A binder for this site on the DUF4174 domain-containing protein from Sphingomonas sp. AX6 had to suit two kinds of chemistry at once. A tryptophan, methionines and a proline offered nonpolar surface, but they lay among charged side chains that are costly to strip of water without a polar partner. All structures and binding outcomes described here were predicted from models, and none was measured.

Target sequence: MVASLLPAALVLAAPQASAPVDAMRWEERVLLVFAPKERNAALSKQRKIVGSDGDGFRDRQLRIVEVVGESVSGARDYAPRLRQRYRIANDEFAAVLVGKDGTVKLRANRPIDTTQLFTTIDAMPMRQREMAAN

Starting binder, a 66-residue minibinder: SVENLSESEKKAQYKIAKELVKLYKELKANGVTEESALTGDTSSGASPEALRLMREVIAVKRYLMA

Here is the predicted structure of the unmutated complex.
């Protein structure tokens, strides 16, 4: 609870938290998670999936941005703007994978598990270059 | 696609992709926006050559960063 009151001081935990989603283009992949409210079963499930393999997300430079009601976490951005940009209604859950080129690679009305996320990312040409270089 | 590239070719393309991100940021810092590059709009003072360079950078980055 109190730790969430450390806005600009959370640089390492959220290095792009002070930036809009558009600034992540060319730098990171983004999983956008939209939900109408905090008490949402699909949101809870998506959070468990994300939490199940934090190293897998970090290795793929996959940032999580949550848009819950009017709140945005993981980016300095606005819920109405993001919903309009990605065509998500206020009352729906959605999970959207955005590549480093800024294009949508996956879009679902239910949680996306790590198998699908990682299989999709690992097939990307840029991911294959990253793995060769590291 | 990268299906037939050697490991050294993939590493070279990765390095090129990183350099193109740097060039993209430099162009933006000098006022060359993606919108002006795509429309050809010189009203901001950007030269036609700078607008063309930004378009080329975006196109190559879209290929490499897919």
């Amino acid at each position: 609870m109190v730790a969430s009151l450390l806005p600009a001081a959370l640089v390492l935990a959220a290095p792009q938290a002070s930036a809009p989603v558009d600034a992540m283009r060319w730098e990171e992949r983004v999983l956008l998670v939209f939900a109408p409210k905090e008490r949402n079963a699909a949101l809870s499930k998506q959070r468990k999936i994300v939490g199940s393999d934090g190293d897998g997300f970090r290795d793929r430079q996959l940032r999580i941005v949550e848009v819950v009601g009017e709140s945005v976490s993981g980016a300095r951005d606005y819920a109405p703007r993001l919903r309009q940009r990605y065509r998500i209604a206020n009352d729906e859950f959605a999970a959207v994978l955005v590549g480093k080129d800024g294009t949508v690679k996956l879009r679902a009305n239910r949680p996306i598990d790590t198998t699908q996320l990682f299989t999709t990312i690992d097939a990307m040409p840029m991911r294959q270059r990253e793995m060769a270089a590291n | 696609s990268v299906e037939n590239l050697s490991e050294s070719e993939k590493k070279a393309q990765y390095k090129i992709a990183k350099e193109l991100v740097k060039l993209y940021k430099e162009l933006k810092a000098n006022g060359v926006t993606e919108e002006s590059a795509l429309t050809g709009d010189t009203s901001s003072g950007a030269s036609p050559e700078a607008l063309r360079l930004m378009r080329e950078v975006i196109a190559v980055k879209r290929y490499l960063m897919a």

In the starting model, the binder's first helix lay against the target helix that runs from P125 to A133. Binder Y14 touched target M126, R129, E130 and A133, and binder Q13 hydrogen-bonded to R129. Binder Y24, K61 and M65 gathered around W26 in a target loop, while binder K25 and E34 formed salt bridges with target E27 and R25, respectively. Every swap was made in the binder, on the best design so far.

Trial 1 changed K to Y at position 61, and predicted binding was reduced. This lysine in the third helix had rested against target W26. Tyrosine kept that contact and reached target M126, and binder V57 also met W26, but the backbone hydrogen bond from binder A66 to M126 disappeared. The ring may have displaced the end of the chain. The starting design was retained.

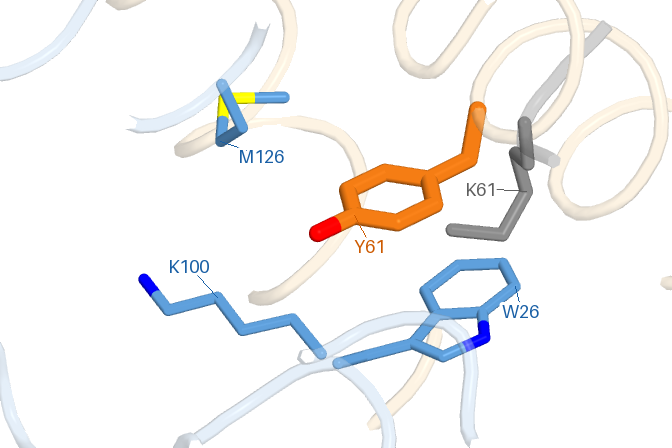
K to Y at position 61 beside target W26, K100 and M126, with the old side chain gray, the new one orange and target residues blue. Dashes in these pictures mark polar contacts in a single prediction; the description keeps to bonds found in a majority of the models.

Trial 2 combined E to Y at position 34 with A to W at position 66, and was strongly disfavored by the calculation. In the second helix, Y34 traded a salt bridge with target R25 for a hydrogen bond and packing. The terminal tryptophan kept the backbone bond to target M126 and spread over K105, M124 and P125. These added contacts did not explain the decline, and both swaps were dropped.

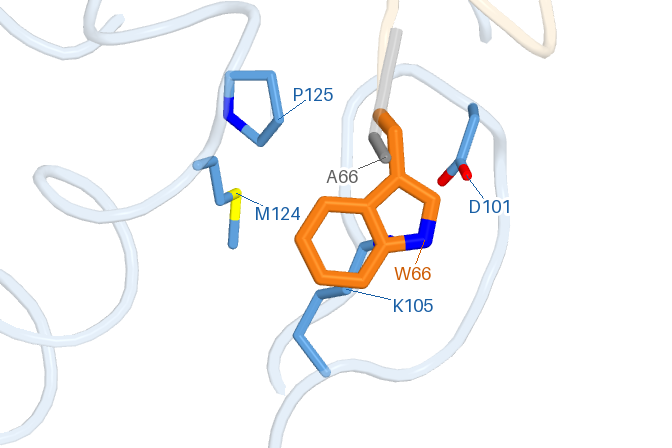
A to W at position 66, with target D101, K105, M124 and P125.

In trial 3, E to D at position 7 and L to N at position 64 sharply lowered predicted affinity. E7 had only grazed target A132, and L64 had made a backbone hydrogen bond to target R129. The discarded variant could not be placed reliably on the target. Asparagine supports helices less well than leucine and may have loosened the third helix, though the two effects could not be separated.

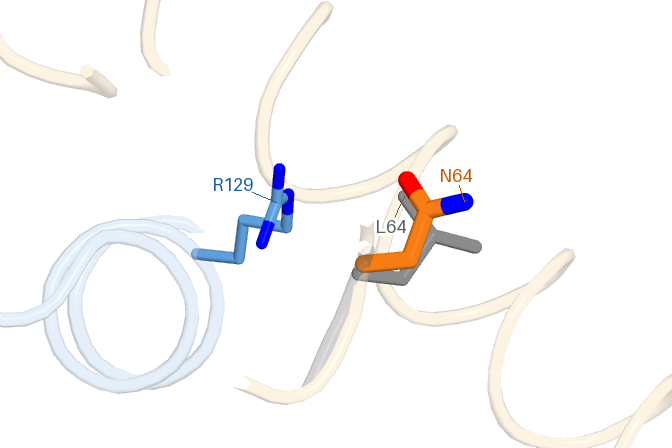
L to N at position 64 near target R129, with the variant overlaid on the earlier design's pose.

Trial 4 changed M to F at position 65 alone, and predicted binding improved. Near the end of the third helix, phenylalanine touched the same target residues as methionine: W26, K100, D101 and M126. A flat, rigid ring probably fitted this space better than a flexible chain, even though binder A17 lost contact with M126. This became the best design so far.

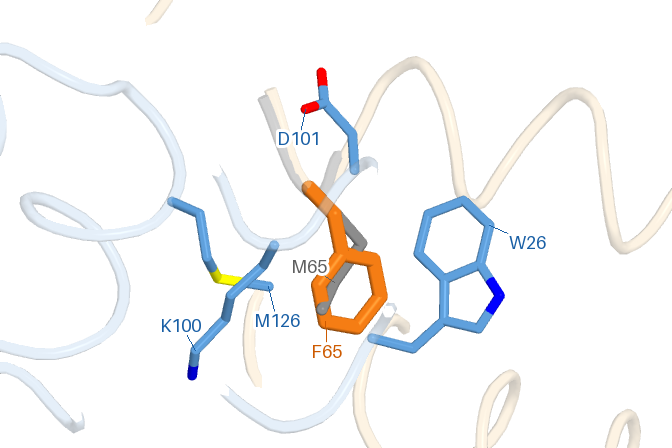
M to F at position 65 among target W26, K100, D101 and M126.

Trial 5 paired K to I at position 10 with L to V at position 64, and predicted affinity fell steeply. I10, in the first helix, still touched target R129 and A132, and V64 kept the backbone bond to R129. However, binder V2 left target P125, and the bond between binder A66 and target M126 was lost. Both new side chains branch close to the backbone, which may have strained their helices. Neither was kept.

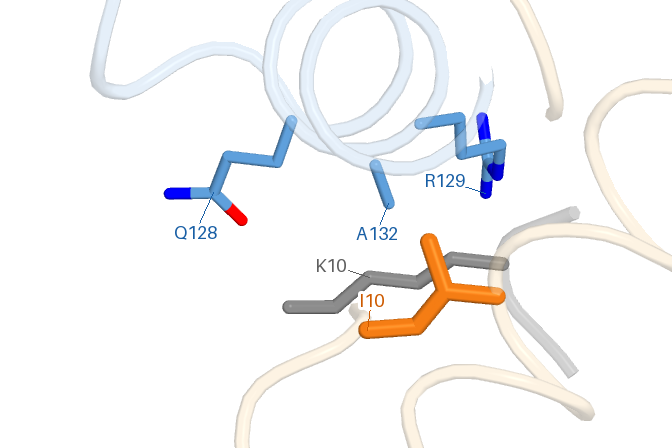
K to I at position 10, with target Q128, R129 and A132.

The swaps in trial 6, V to N at position 2 and K to Y at position 25, were disfavored by the calculation. In the opening loop, valine had lain against target P125, Q128 and R129. Asparagine gained a hydrogen bond to the P125 backbone but lost Q128. Y25 gave up the salt bridge to target E27 and merely brushed the surface. The new hydrogen bond apparently could not repay these losses, and the pair was set aside.

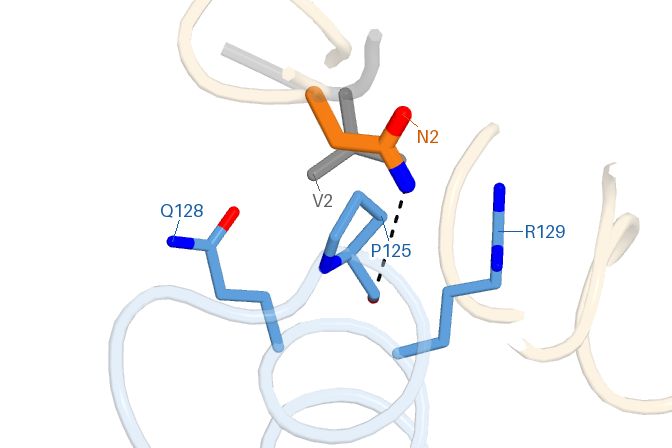
V to N at position 2, with target P125, Q128 and R129.

Trial 7 made the swaps K to T at position 10 and F to Y at position 65, with a large decrease in predicted affinity. Threonine preserved the contacts with target R129 and A132. Tyrosine stayed against target W26, K100 and M126 but lost D101, and binder A66 lost its backbone bond. This trial could not assign the cost to either swap, and the design from trial 4 remained in place.

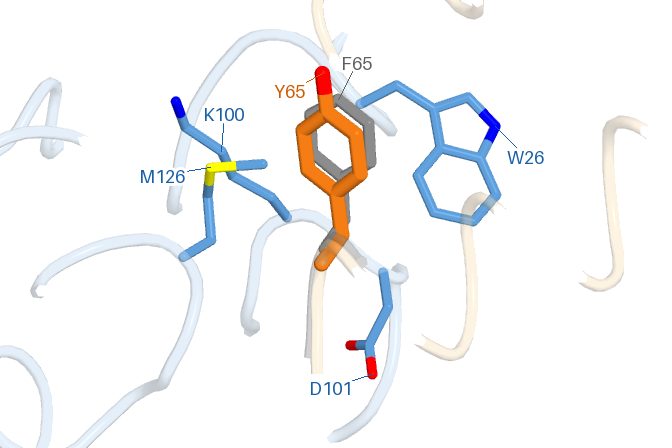
F to Y at position 65, with target W26, K100, D101 and M126.

Trial 8 introduced E to Q at position 34 and R to P at position 62, and predicted binding was greatly reduced. Neutral Q34 lost the salt bridge to target R25 and found no stable replacement. Proline removed a positive charge near R25 but scarcely reached target W26 and D101. Lacking a backbone amide hydrogen, it probably also disrupted the third helix. Both swaps were discarded.

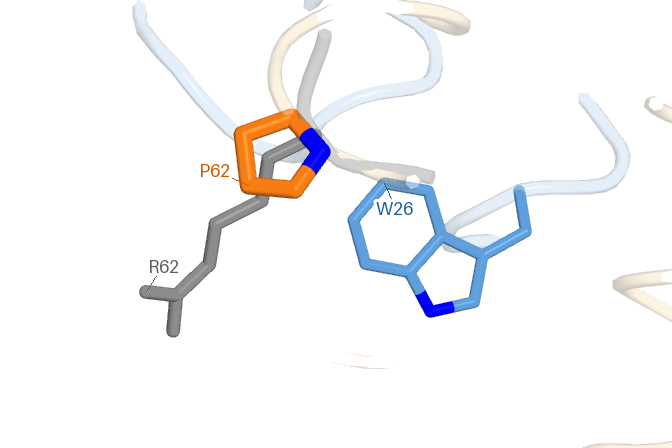
R to P at position 62 beside target W26.

In trial 9, K to N at position 10 and Y to Q at position 63 were heavily disfavored by the calculation. The shorter N10 reached target R129 but no longer A132, while position 63 only skimmed R129 before and after. Binder V2 lost target P125 and Q128, and binder K11 lost target A133, suggesting a poorer fit along the target helix. The pair was not kept.

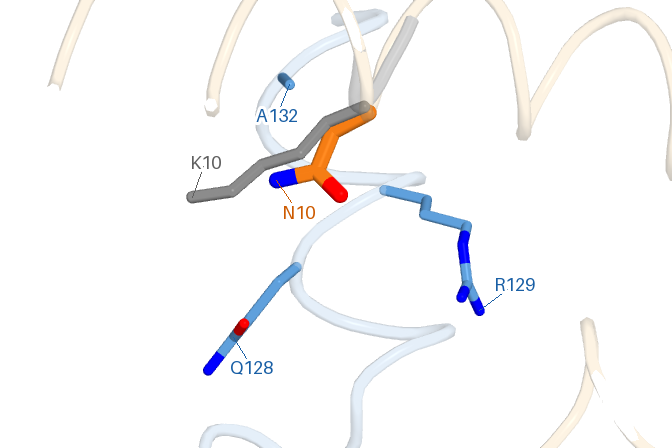
K to N at position 10, with target Q128, R129 and A132.

Trial 10 changed only A to L at position 66, and predicted affinity decreased. Leucine retained the backbone bond to target M126 and added packing against P125, so the contacts gave no clear cause. Together with trial 2, the result suggested that this terminal residue served through its backbone and was best left small. Alanine stayed.

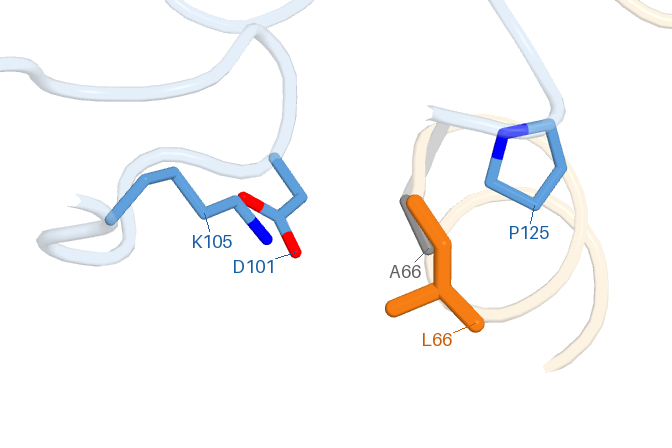
A to L at position 66, with target D101, K105 and P125.

Trial 11 combined S to N at position 1 with K to A at position 61, and was favored by the calculation. Neither residue at position 1 held a lasting contact. A61 still touched target W26, and binder V21 now reached that ring too. Removing the long, charged lysine may have let W26 settle between the helices, although this swap was not tested alone. Both swaps were carried forward.

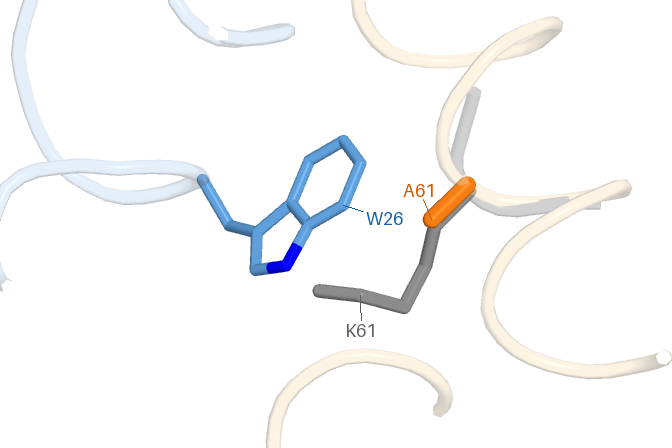
K to A at position 61 beside target W26.

With E to M at position 34 and F to Y at position 65, trial 12 increased predicted affinity. M34 packed against target R25 in place of the salt bridge, and binder R62 no longer sat close to that like charge. Y65 kept all four of phenylalanine's target partners, including the D101 it had lost in trial 7. Tyrosine was thus compatible with this background, though its share of the gain was unknown. This became the best design so far.

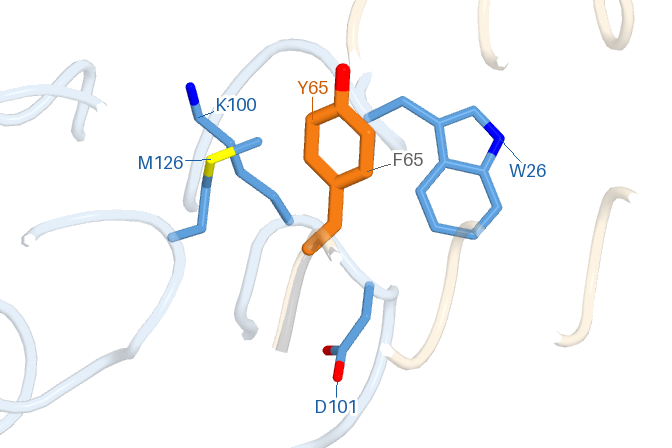
F to Y at position 65 among target W26, K100, D101 and M126.

Trial 13 changed E to I at position 3 and R to Y at position 62, and predicted binding was reduced. Position 3 lost a marginal contact with target Q128. Y62 touched target W26, as arginine had, while adding a hydrogen bond to R25 and packing against D101. Binder Y65 lost D101, so the two rings may have competed for space. The swaps were dropped.

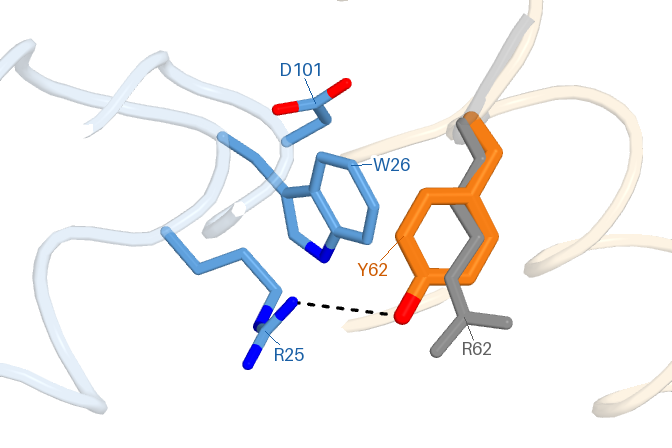
R to Y at position 62, with target R25, W26 and D101.

Trial 14 changed V to I at position 2 and left predicted binding essentially unchanged. Both branched, nonpolar side chains covered target P125, Q128 and R129, and the extra carbon seemed to add little. Valine was retained.

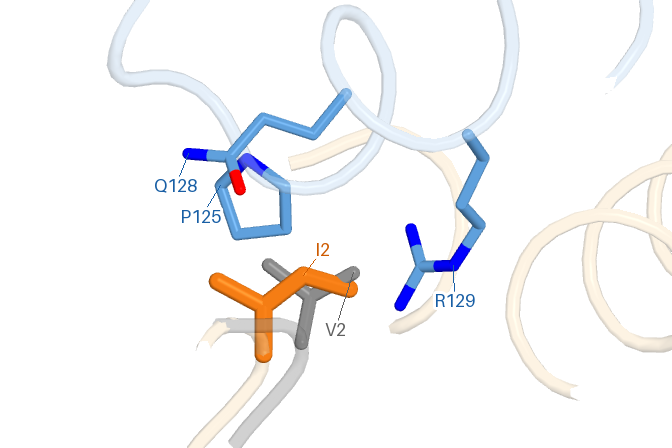
V to I at position 2, with target P125, Q128 and R129.

In trial 15, K to D at position 10 and L to I at position 64 lowered predicted affinity. Aspartate touched target R129 without forming a salt bridge and lost A132. I64 kept the backbone bond to R129, but binder V2 lost all three partners, and binder R62 again approached target R25. Placing an acid near an arginine had not ensured an ion pair, and neither swap was kept.

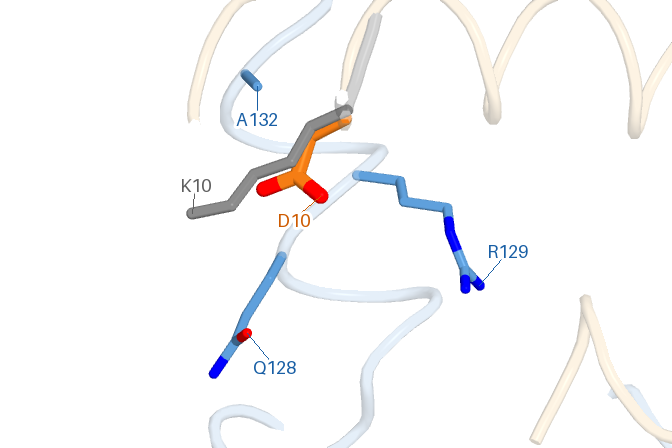
K to D at position 10, with target Q128, R129 and A132.

Trial 16, with V to E at position 2 and A to M at position 61, was disfavored by the calculation. Glutamate held no stable contact where valine had met three target residues. M61 touched target W26, but binder V21 lost it, consistent with a longer side chain keeping the ring away. The best design so far stood.

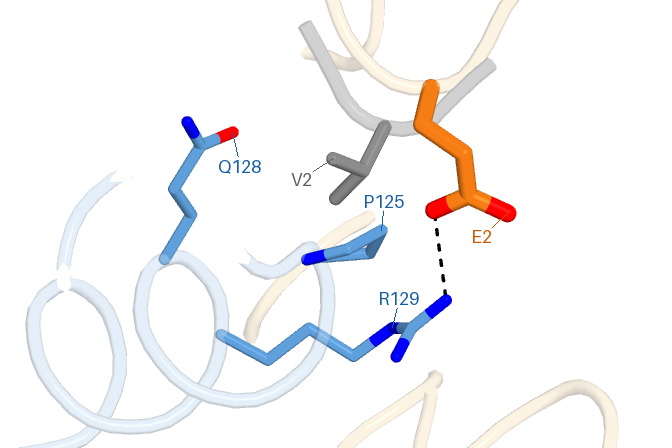
V to E at position 2, with target P125, Q128 and R129.

Trial 17 paired K to Y at position 25 with I to M at position 58, and predicted binding was much reduced. K25 had bridged to target E27, while I58 had been at the fringe of target W26. No dependable binding arrangement emerged, so the new contacts were unknown. As in trial 6, losing the lysine's charge may have contributed. Both swaps were discarded.

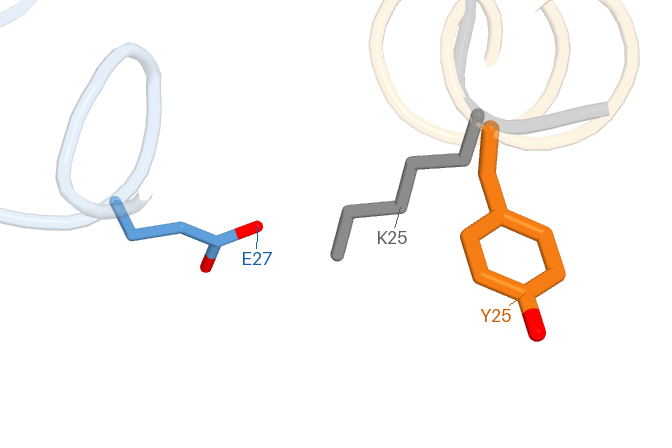
K to Y at position 25 near target E27, with the variant overlaid on the earlier design's pose.

The best design overall came from trial 12 and differed from the start at N1, M34, A61 and Y65. Its interface was modeled with confidence, and its predicted binding was greatly improved over that of the starting binder.

Final binder: NVENLSESEKKAQYKIAKELVKLYKELKANGVTMESALTGDTSSGASPEALRLMREVIAVARYLYA

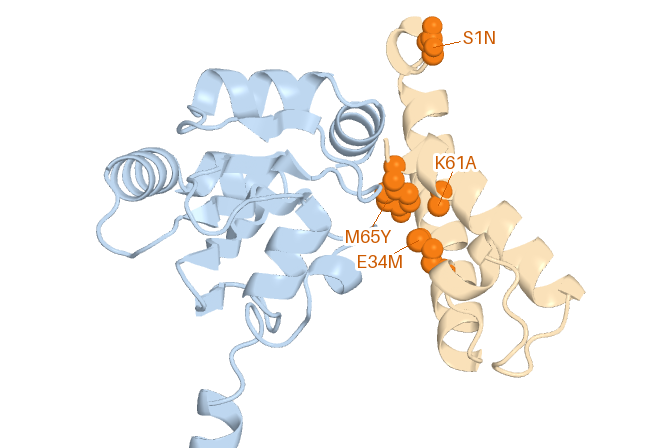
The whole final complex, with the target pale blue, the binder pale orange and side chains that differ from the start as orange spheres.

The predictions favored a binder that surrounded target W26 with V21, Y24, a small residue at 61, R62 and an aromatic ring at 65 that also reached target M126. Phenylalanine at 65 was the only swap to improve predicted binding alone, while tyrosine there and methionine at 34, against target R25, were favored together. Along the target helix, the preferred design kept a branched nonpolar residue at binder position 2 and lysine at 10. It also kept K11, Q13 and Y14, whose contacts were never tested by a swap. Binder K25 paired with target E27, and the backbones of L64 and A66 bonded to target R129 and M126.

The calculation disfavored tyrosine at 61 and leucine at 66 on their own. Paired swaps gave less certain warnings against polar residues at 2, proline at 62, and replacing K10, K25 or L64. Added contacts often accompanied lower predicted affinity, and the predictions generally favored side chains that fitted without disturbing their neighbors or the backbone hydrogen bonds.